# Swapping residues in a nanobody against a Conexibacter XRE regulator

The target is an XRE family transcriptional regulator from Conexibacter.

Target sequence: MEHGVITITTADRLAFGRAVRELRGRRGMSLSELGRATLVHEGYLGAVERAEVEPTLRTMVRVAGGLGVPLSVLVERYETRRRAADGGGRDGGA

Starting nanobody, numbered sequentially along the chain: EVQLVESGGGLVQTGGSLRLSCTASGSSVSLMTMGWYRQVPGTQYELVAGILVDGTTIYEDSVKGRFTISRDNAKNTLYLQMNSLKPEDTGMYYCAGFPLATKKSSWGQGTQVTVSS

Folding the sequences together gives this model.
Amino acid sequence: MEHGVITITTADRLAFGRAVRELRGRRGMSLSELGRATLVHEGYLGAVERAEVEPTLRTMVRVAGGLGVPLSVLVERYETRRRAADGGGRDGGA
Amino acid sequence: EVQLVESGGGLVQTGGSLRLSCTASGSSVSLMTMGWYRQVPGTQYELVAGILVDGTTIYEDSVKGRFTISRDNAKNTLYLQMNSLKPEDTGMYYCAGFPLATKKSSWGQGTQVTVSS
């Protein structure tokens, strides 16, 4: 990277929040249930999903754990959504 | 079905110690998010301490340094070691388990902890 500081944009927060909501939806979990699974306040989880906050690495790890997936799976969903947001079109991997 | 059976509550003097136990059946303690909750009169249950599947522990500020959550996978048991107890720690303590596979929360019956001055 050209900078000594990594800057998170709104697009990054949206992609991550949507990834969390997607995976939570696959589990059929309410925000309250995800809160129980992660021991993170449901209000904060909601803020993450709505892109109102930038989650810490600790929060990302706990969210993945509560969703029952490796952190890499959560990150992969974020990356896919982030690429789609950049106007890269549909995922071309057929 | 996950079943949780608590024990270890009782009456203890200020500064004393108790160890709460929660023995699980129907799932391994290592496969669910587990926590100890305390019922505060007039409010909802409050998380006291928790442990995630990966072993990450979480504590409320009021108990940090005094309480330790742990699990023994061979005995399928969750523990809460409570040291330096204070009267404000008095309450009904519940063990809860949240396996992702079923999303069915399970709660123990509760065990009373009473700390006298």
């Amino acid at each position: 990277m050209e900078h000594g500081v990594i800057t998170i944009t709104t697009a990054d927060r949206l992609a991550f929040g949507r990834a969390v909501r997607e995976l939570r939806g696959r589990r059929g979990m309410s925000l309250s249930e995800l809160g129980r699974a992660t021991l993170v306040h449901e209000g904060y989880l909601g803020a993450v999903e709505r892109a109102e906050v930038e989650p810490t690495l600790r929060t990302m790890v706990r969210v993945a754990g509560g969703l029952g997936v490796p952190l890499s799976v959560l990150v992969e969903r974020y990356e896919t959504r982030r690429r789609a947001a950049d106007g890269g079109g549909r995922d071309g991997g057929a | 079905e996950v079943q949780l059976v608590e024990s270890g509550g009782g009456l203890v003097q200020t500064g004393g110690s108790l160890r709460l136990s929660c023995t699980a059946s129907g799932s391994s303690v290592s496969l669910m998010t587990m926590g100890w909750y305390r019922q505060v009169p007039g409010t909802q249950y409050e998380l006291v301490a928790g442990i995630l599947v990966d072993g990450t522990t979480i504590y409320e500020d009021s108990v940090k340094g005094r309480f330790t959550i742990s699990r023994d996978n061979a005995k399928n048991t969750l523990y809460l070691q409570m040291n330096s107890l204070k009267p404000e720690d008095t309450g009904m303590y519940y063990c809860a388990g949240f396996p992702l596979a079923t999303k069915k929360s399970s709660w123990g019956q509760g065990t009373q902890v009473t700390v006298s001055s």

All structures and binding effects described here are computed, and none is measured.

## Trial 1: L52E/F98M/L100Y/K103R

Binding under L52E/F98M/L100Y/K103R is predicted to be impaired relative to the parent sequence, meaning the best design so far, which here is the starting nanobody.

Before the swaps, the binder's Leu52 in CDR2 rests against target Thr38, Leu39 and Arg62. In CDR3, Phe98 lies against target Arg36, Leu100 grazes the surface, and Lys103 contacts target Met29 while hydrogen bonding to the backbone of target Arg27 and Gly28. The variant yields no reliable pose and is dropped. A charge at position 52 may disturb nonpolar packing, but the four effects cannot be separated.

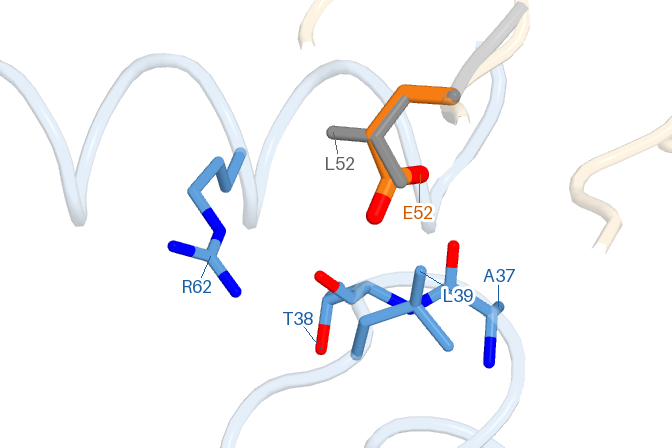
L52E overlaid on the parent pose, with the old side chain gray, the new one orange, and target Ala37, Thr38, Leu39 and Arg62 blue. The close-ups each come from a single predicted structure, whose polar contacts are dashed; a bond that most other predictions lack is treated as absent in the text.

## Trial 2: L52V/D54R/F98L/K103R

The L52V/D54R/F98L/K103R variant is predicted to bind less avidly than the parent sequence, which stays.

Two of the binder's packing residues, Leu52 and Phe98, shrink. Arginine replaces both its hydrogen-bonding Lys103 and its Asp54, which has no consistent target contact. Lost packing is a plausible cause, although the variant's placement is too uncertain to show it.

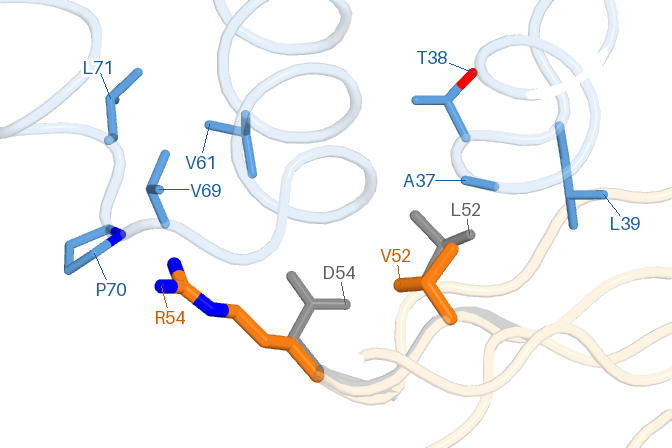
L52V/D54R overlaid on the parent pose near target Thr38, Leu39, Val61 and Val69.

## Trial 3: L52R

Against the parent sequence, L52R is expected to lose on binding, so leucine is kept.

No dependable pose emerges, but this time one swap is responsible. The binder's Leu52 meets target Thr38, Leu39 and Arg62. Arginine probably fits poorly here, being longer than leucine and bringing a positive charge close to the target's own.

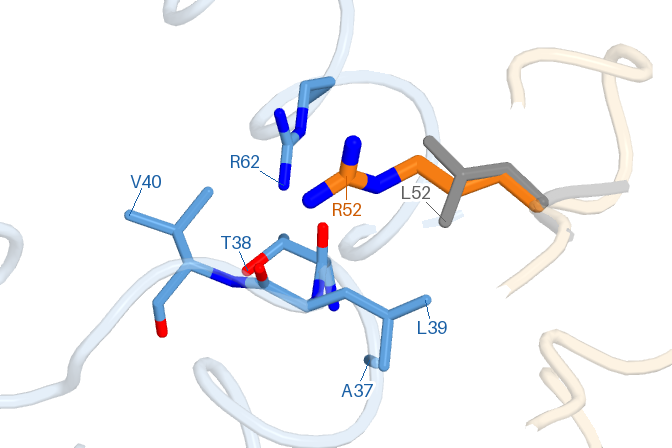
L52R overlaid on the parent pose beside target Thr38, Leu39, Val40 and Arg62.

## Trial 4: K103L

The predicted change in binding for K103L is an increase, and this variant becomes the parent sequence.

The binder gives up Lys103's hydrogen bonds to the backbone of target Arg27 and Gly28. Its new leucine still touches target Met29 and adds target Glu33, while binder Asp54 settles against target Gly65. A hydrogen bond does not always repay the cost of pulling a charged group out of water, so nonpolar packing beside methionine may be the better bargain.

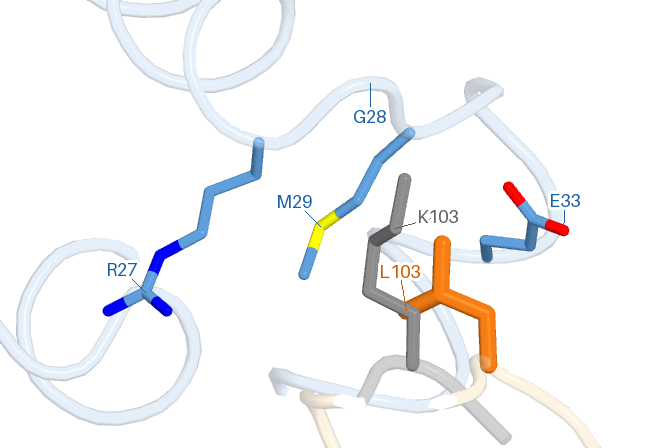
K103L with target Arg27, Gly28, Met29 and Glu33.

## Trial 5: T56S/I58N/L100I/S105L

Against the target, T56S/I58N/L100I/S105L is predicted to perform far worse than the parent sequence, and it is discarded.

Polar asparagine replaces binder Ile58, which lies against target Leu39 and Arg62, and leucine cannot reproduce binder Ser105's hydrogen bond to target Arg36. The binder's Thr56 and Leu100 make only light contact to begin with. Either of the first two changes could matter, but there is no trustworthy pose to check.

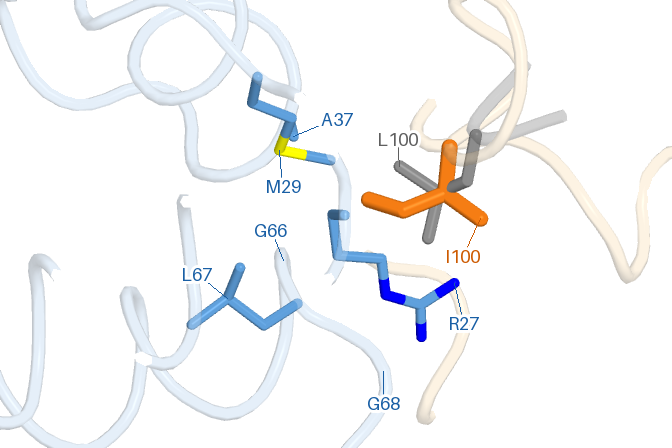
L100I overlaid on the parent pose near target Arg27, Met29, Gly66 and Leu67.

## Trial 6: I58V

Judged against the parent sequence, the I58V variant's predicted hold on the target is looser, and the swap is not adopted here.

Valine, one carbon smaller, still reaches target Arg62 but no longer target Leu39. Binder Asp54 also leaves target Gly65, while the backbone of binder Leu100 gains a hydrogen bond to target Arg27. With these neighbours, the lost packing seems to outweigh the new bond.

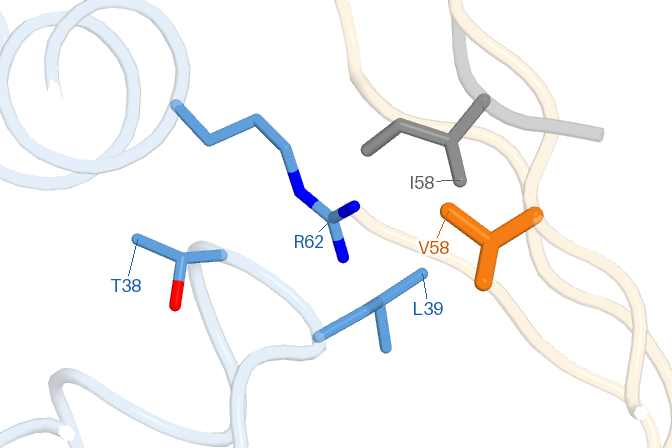
I58V with target Thr38, Leu39 and Arg62.

## Trial 7: T56V

Predicted binding under T56V is roughly preserved, and the parent sequence stands.

Threonine and valine are similar in shape, and both merely brush target Val61. Binder Leu52 and Asp54 lose touch with target Gly65, while binder Leu100 gains a backbone hydrogen bond to target Arg27. These shifts may be minor or may cancel.

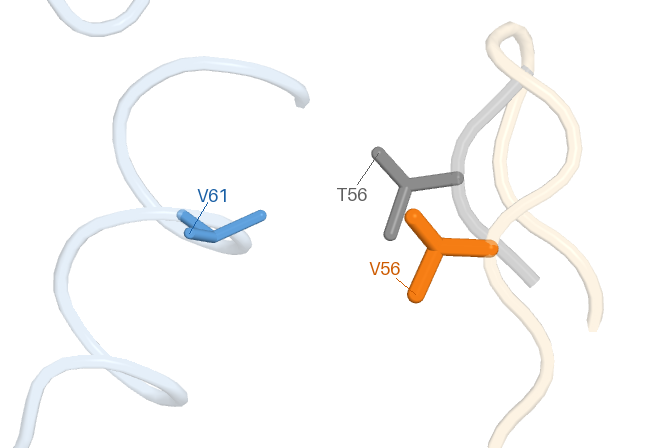
T56V beside target Val61.

## Trial 8: L52Y/V53S/L103N/S105R

The L52Y/V53S/L103N/S105R variant is expected to bind far less avidly than the parent sequence and is set aside.

It cannot be placed with confidence, so the old contacts are the only guide. Tyrosine may crowd binder Leu52's site, asparagine removes Leu103's nonpolar surface from target Met29, and Arg105 puts a like charge near target Arg36. Binder Val53 only skims target Gly65. No single swap can be blamed.

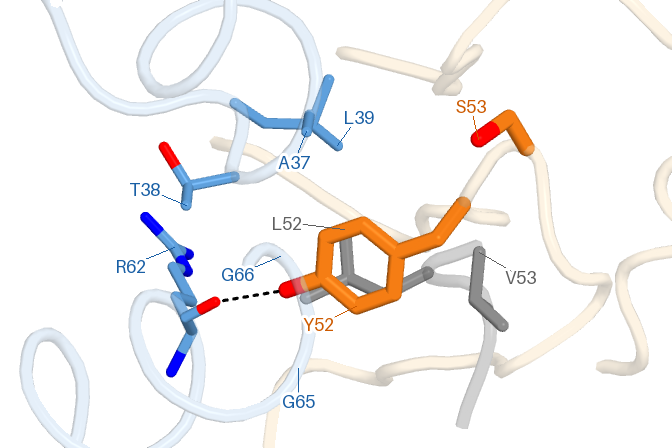
L52Y/V53S with target Thr38, Leu39, Arg62 and Gly65.

## Trial 9: T33I/G50K/F98L/L100N

Against the parent sequence, T33I/G50K/F98L/L100N loses heavily on predicted binding and goes no further.

Thr33 in the binder's CDR1 hydrogen bonds to the backbone of target Ala37 and nestles against that residue and target Leu39. Isoleucine has no hydroxyl to offer. Lysine adds bulk at binder Gly50, also near target Leu39, and F98L removes the ring lying on target Glu33, Arg36 and Ala37. L100N makes a light contact polar. With no credible pose, all remain possible causes.

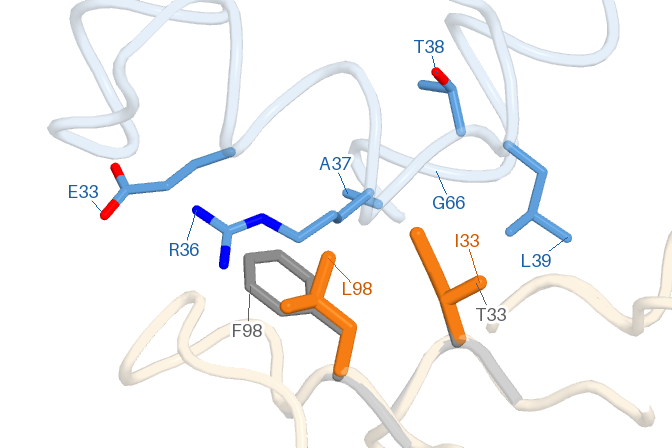
T33I/F98L overlaid on the parent pose with target Glu33, Arg36, Ala37 and Leu39.

## Trial 10: L31R/M32N/D54T/A101R

For L31R/M32N/D54T/A101R, the computed change in binding is a large decrease, leaving the parent sequence in place.

Of these binder residues, only Asp54 has a steady contact, with target Gly65, and the variant has no reliable pose. The contacts do not explain so large a loss, though altered loop shapes might.

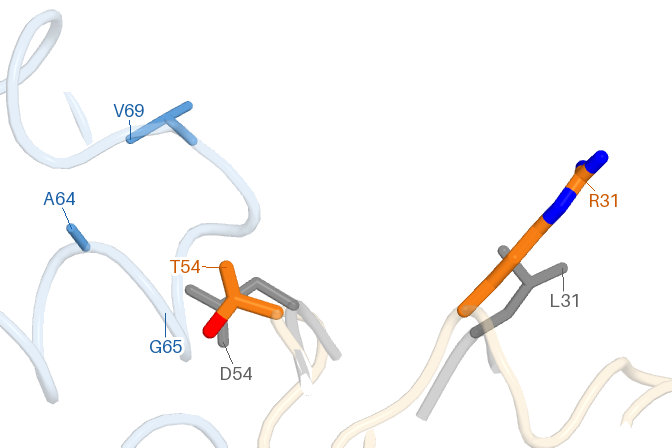
L31R/D54T with target Ala64, Gly65 and Val69.

## Trial 11: S105T

The S105T variant is expected to perform worse against the target than the parent sequence, so serine stays.

Binder Ser105 hydrogen bonds to target Arg36, whereas threonine hardly reaches it despite also carrying a hydroxyl. The contact between binder Asp54 and target Gly65 disappears too. Threonine's branched side chain may alter the local geometry.

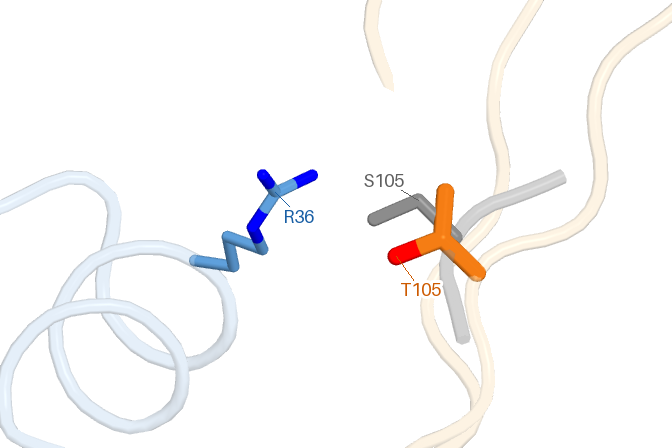
S105T beside target Arg36.

## Trial 12: G50P/V53N/L100T/L103F

Compared with the parent sequence, G50P/V53N/L100T/L103F has a far looser modelled hold on the target and is rejected.

The binder's Gly50, Val53 and Leu100 touch the target only lightly, while its Leu103 sits against target Met29 and Glu33. Proline could distort the backbone and phenylalanine could be too bulky, but the variant's pose is too uncertain to confirm either idea.

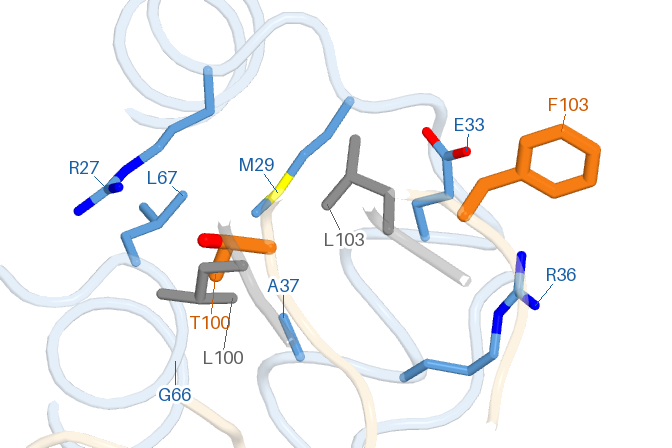
L100T/L103F overlaid on the parent pose near target Arg27, Met29, Glu33 and Gly66.

## Trial 13: D54N

Binding under D54N is predicted to be greatly improved, making this the new parent sequence, with K103L retained.

Binder Asn54 keeps aspartate's contact with target Gly65 and adds a hydrogen bond to the backbone of target Val61. The likely reason is that an amide can donate a hydrogen bond to a backbone carbonyl, which a charged carboxylate cannot, and also costs less to bury. The gain comes even though binder Ile58 loses contact with target Leu39.

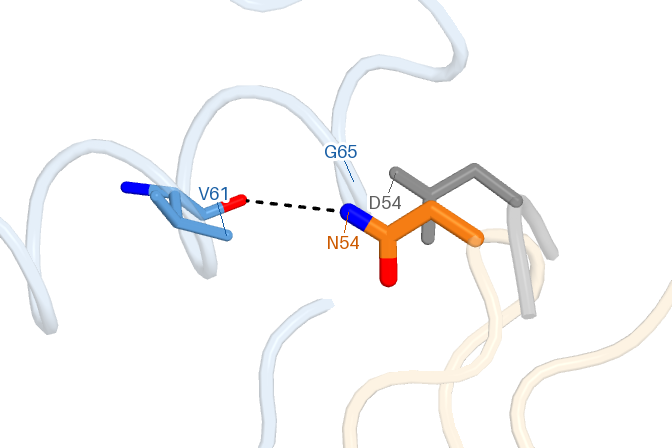
D54N with target Val61 and Gly65.

## Trial 14: L52P

The L52P variant is predicted to bind much less avidly than the parent sequence and is not kept.

No convincing pose is found. Proline probably cannot span target Thr38, Leu39 and Arg62 as binder Leu52 does, and its ring may also distort the CDR2 backbone.

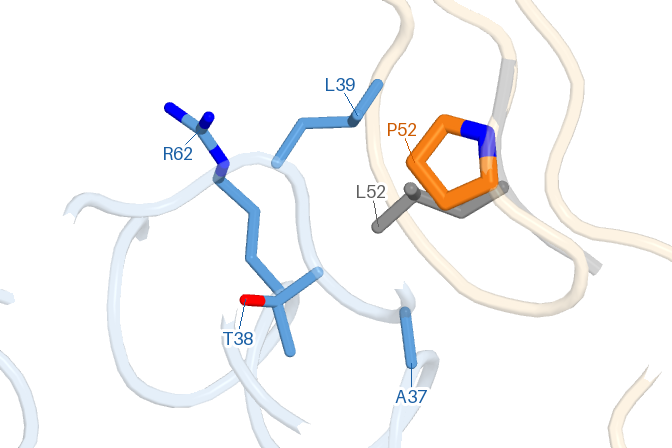
L52P overlaid on the parent pose with target Ala37, Thr38, Leu39 and Arg62.

## Trial 15: L100F

Against the parent sequence, L100F is expected to lose on binding by a wide margin, so leucine remains.

Where binder Leu100 only grazes the surface, phenylalanine presses against target Arg27, Leu67 and Gly68, and its backbone hydrogen bonds to that arginine. Elsewhere, binder Lys64 comes close to the like charge of target Arg58. The local contacts do not explain the loss, but the larger ring may shift the whole nanobody into a less favorable position.

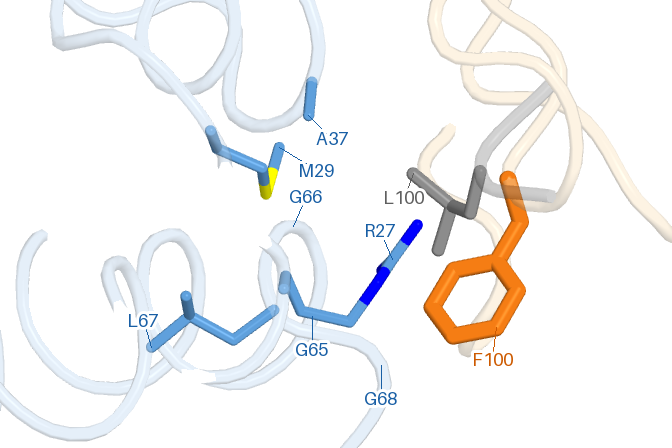
L100F with target Arg27, Met29, Leu67 and Gly68.

## Trial 16: S28P/L52I/I58V/S105M

The modelled change in binding for S28P/L52I/I58V/S105M is an increase, and all four swaps enter the parent sequence.

Binder Ile52 keeps leucine's contacts with target Thr38, Leu39 and Arg62 and adds target Gly65. Binder Val58 reaches target Leu39 and Arg62, where the parent's isoleucine reaches only the latter. Before and after, binder position 28 has no steady contact and position 105 only brushes target Arg36.

Alone in an earlier parent, I58V loses target Leu39 and lowers predicted binding. Its effect may depend on its neighbours, or the other swaps may compensate. The credit belongs to the group.

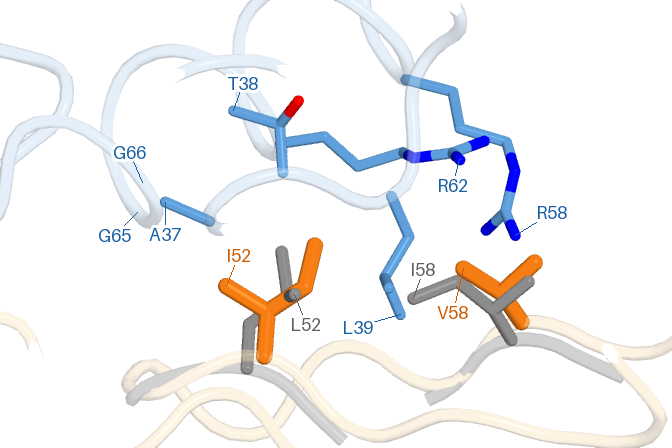
L52I/I58V with target Thr38, Leu39, Arg62 and Gly65.

## Trial 17: T33H/N54H/F98M/L100V

Against the target, T33H/N54H/F98M/L100V is predicted to perform far worse than the parent sequence, which is retained.

Bulkier histidines replace binder Thr33 and Asn54, both of which hydrogen bond to the target's backbone. The binder also loses its Phe98 ring and shortens the lightly touching Leu100. Disrupted hydrogen bonds and packing are a reasonable guess, though no reliable pose is available to test it.

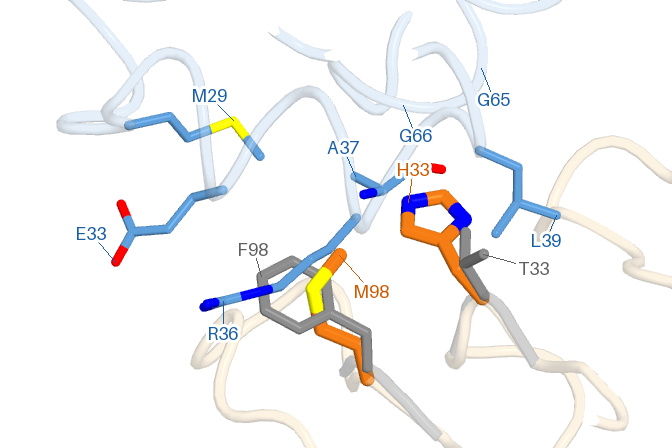
T33H/F98M overlaid on the parent pose with target Glu33, Arg36, Ala37 and Leu39.

## The design carrying S28P/L52I/D54N/I58V/K103L/S105M

The best design overall has a confidently modelled interface and is predicted to bind far better than the starting nanobody.

Final sequence: EVQLVESGGGLVQTGGSLRLSCTASGSPVSLMTMGWYRQVPGTQYELVAGIIVNGTTVYEDSVKGRFTISRDNAKNTLYLQMNSLKPEDTGMYYCAGFPLATLKMSWGQGTQVTVSS

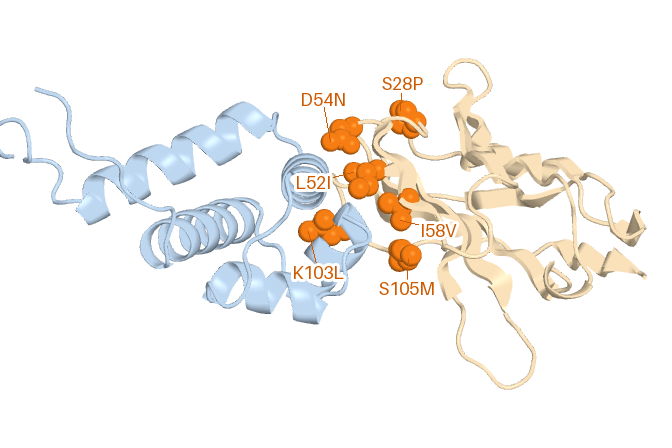
The whole final complex, with the target pale blue, the binder pale orange and side chains that differ from the start as orange spheres.

## What this target wants from a binder

The predictions favor aliphatic side chains around target Leu39. The binder's framework Leu47 meets it, as do Ile52 and Val58, which both also contact target Arg62. In CDR3, the favored design lays the aromatic Phe98 across target Glu33, Arg36 and Ala37, and uses leucine in place of lysine at 103, beside target Met29.

The favored polar contacts come from small, neutral residues. Binder Asn54 bonds to the backbone of target Val61 and gives the largest predicted gain of any single swap. Binder Thr33 bonds to the backbone of target Ala37, and the backbone of binder Thr57 bonds to target Arg58. The case for the binder's Thr33 and Phe98 is less direct, since they change only within groups of swaps, and its Leu47 and Thr57 are never varied.

On the binder, the predictions argue against arginine or proline at 52, phenylalanine at 100 and threonine at 105, and mostly against replacing several contact residues at once. They favor modest changes in shape and hydrogen bonding, each judged alongside its neighbours, over simply adding bulk to make more contacts.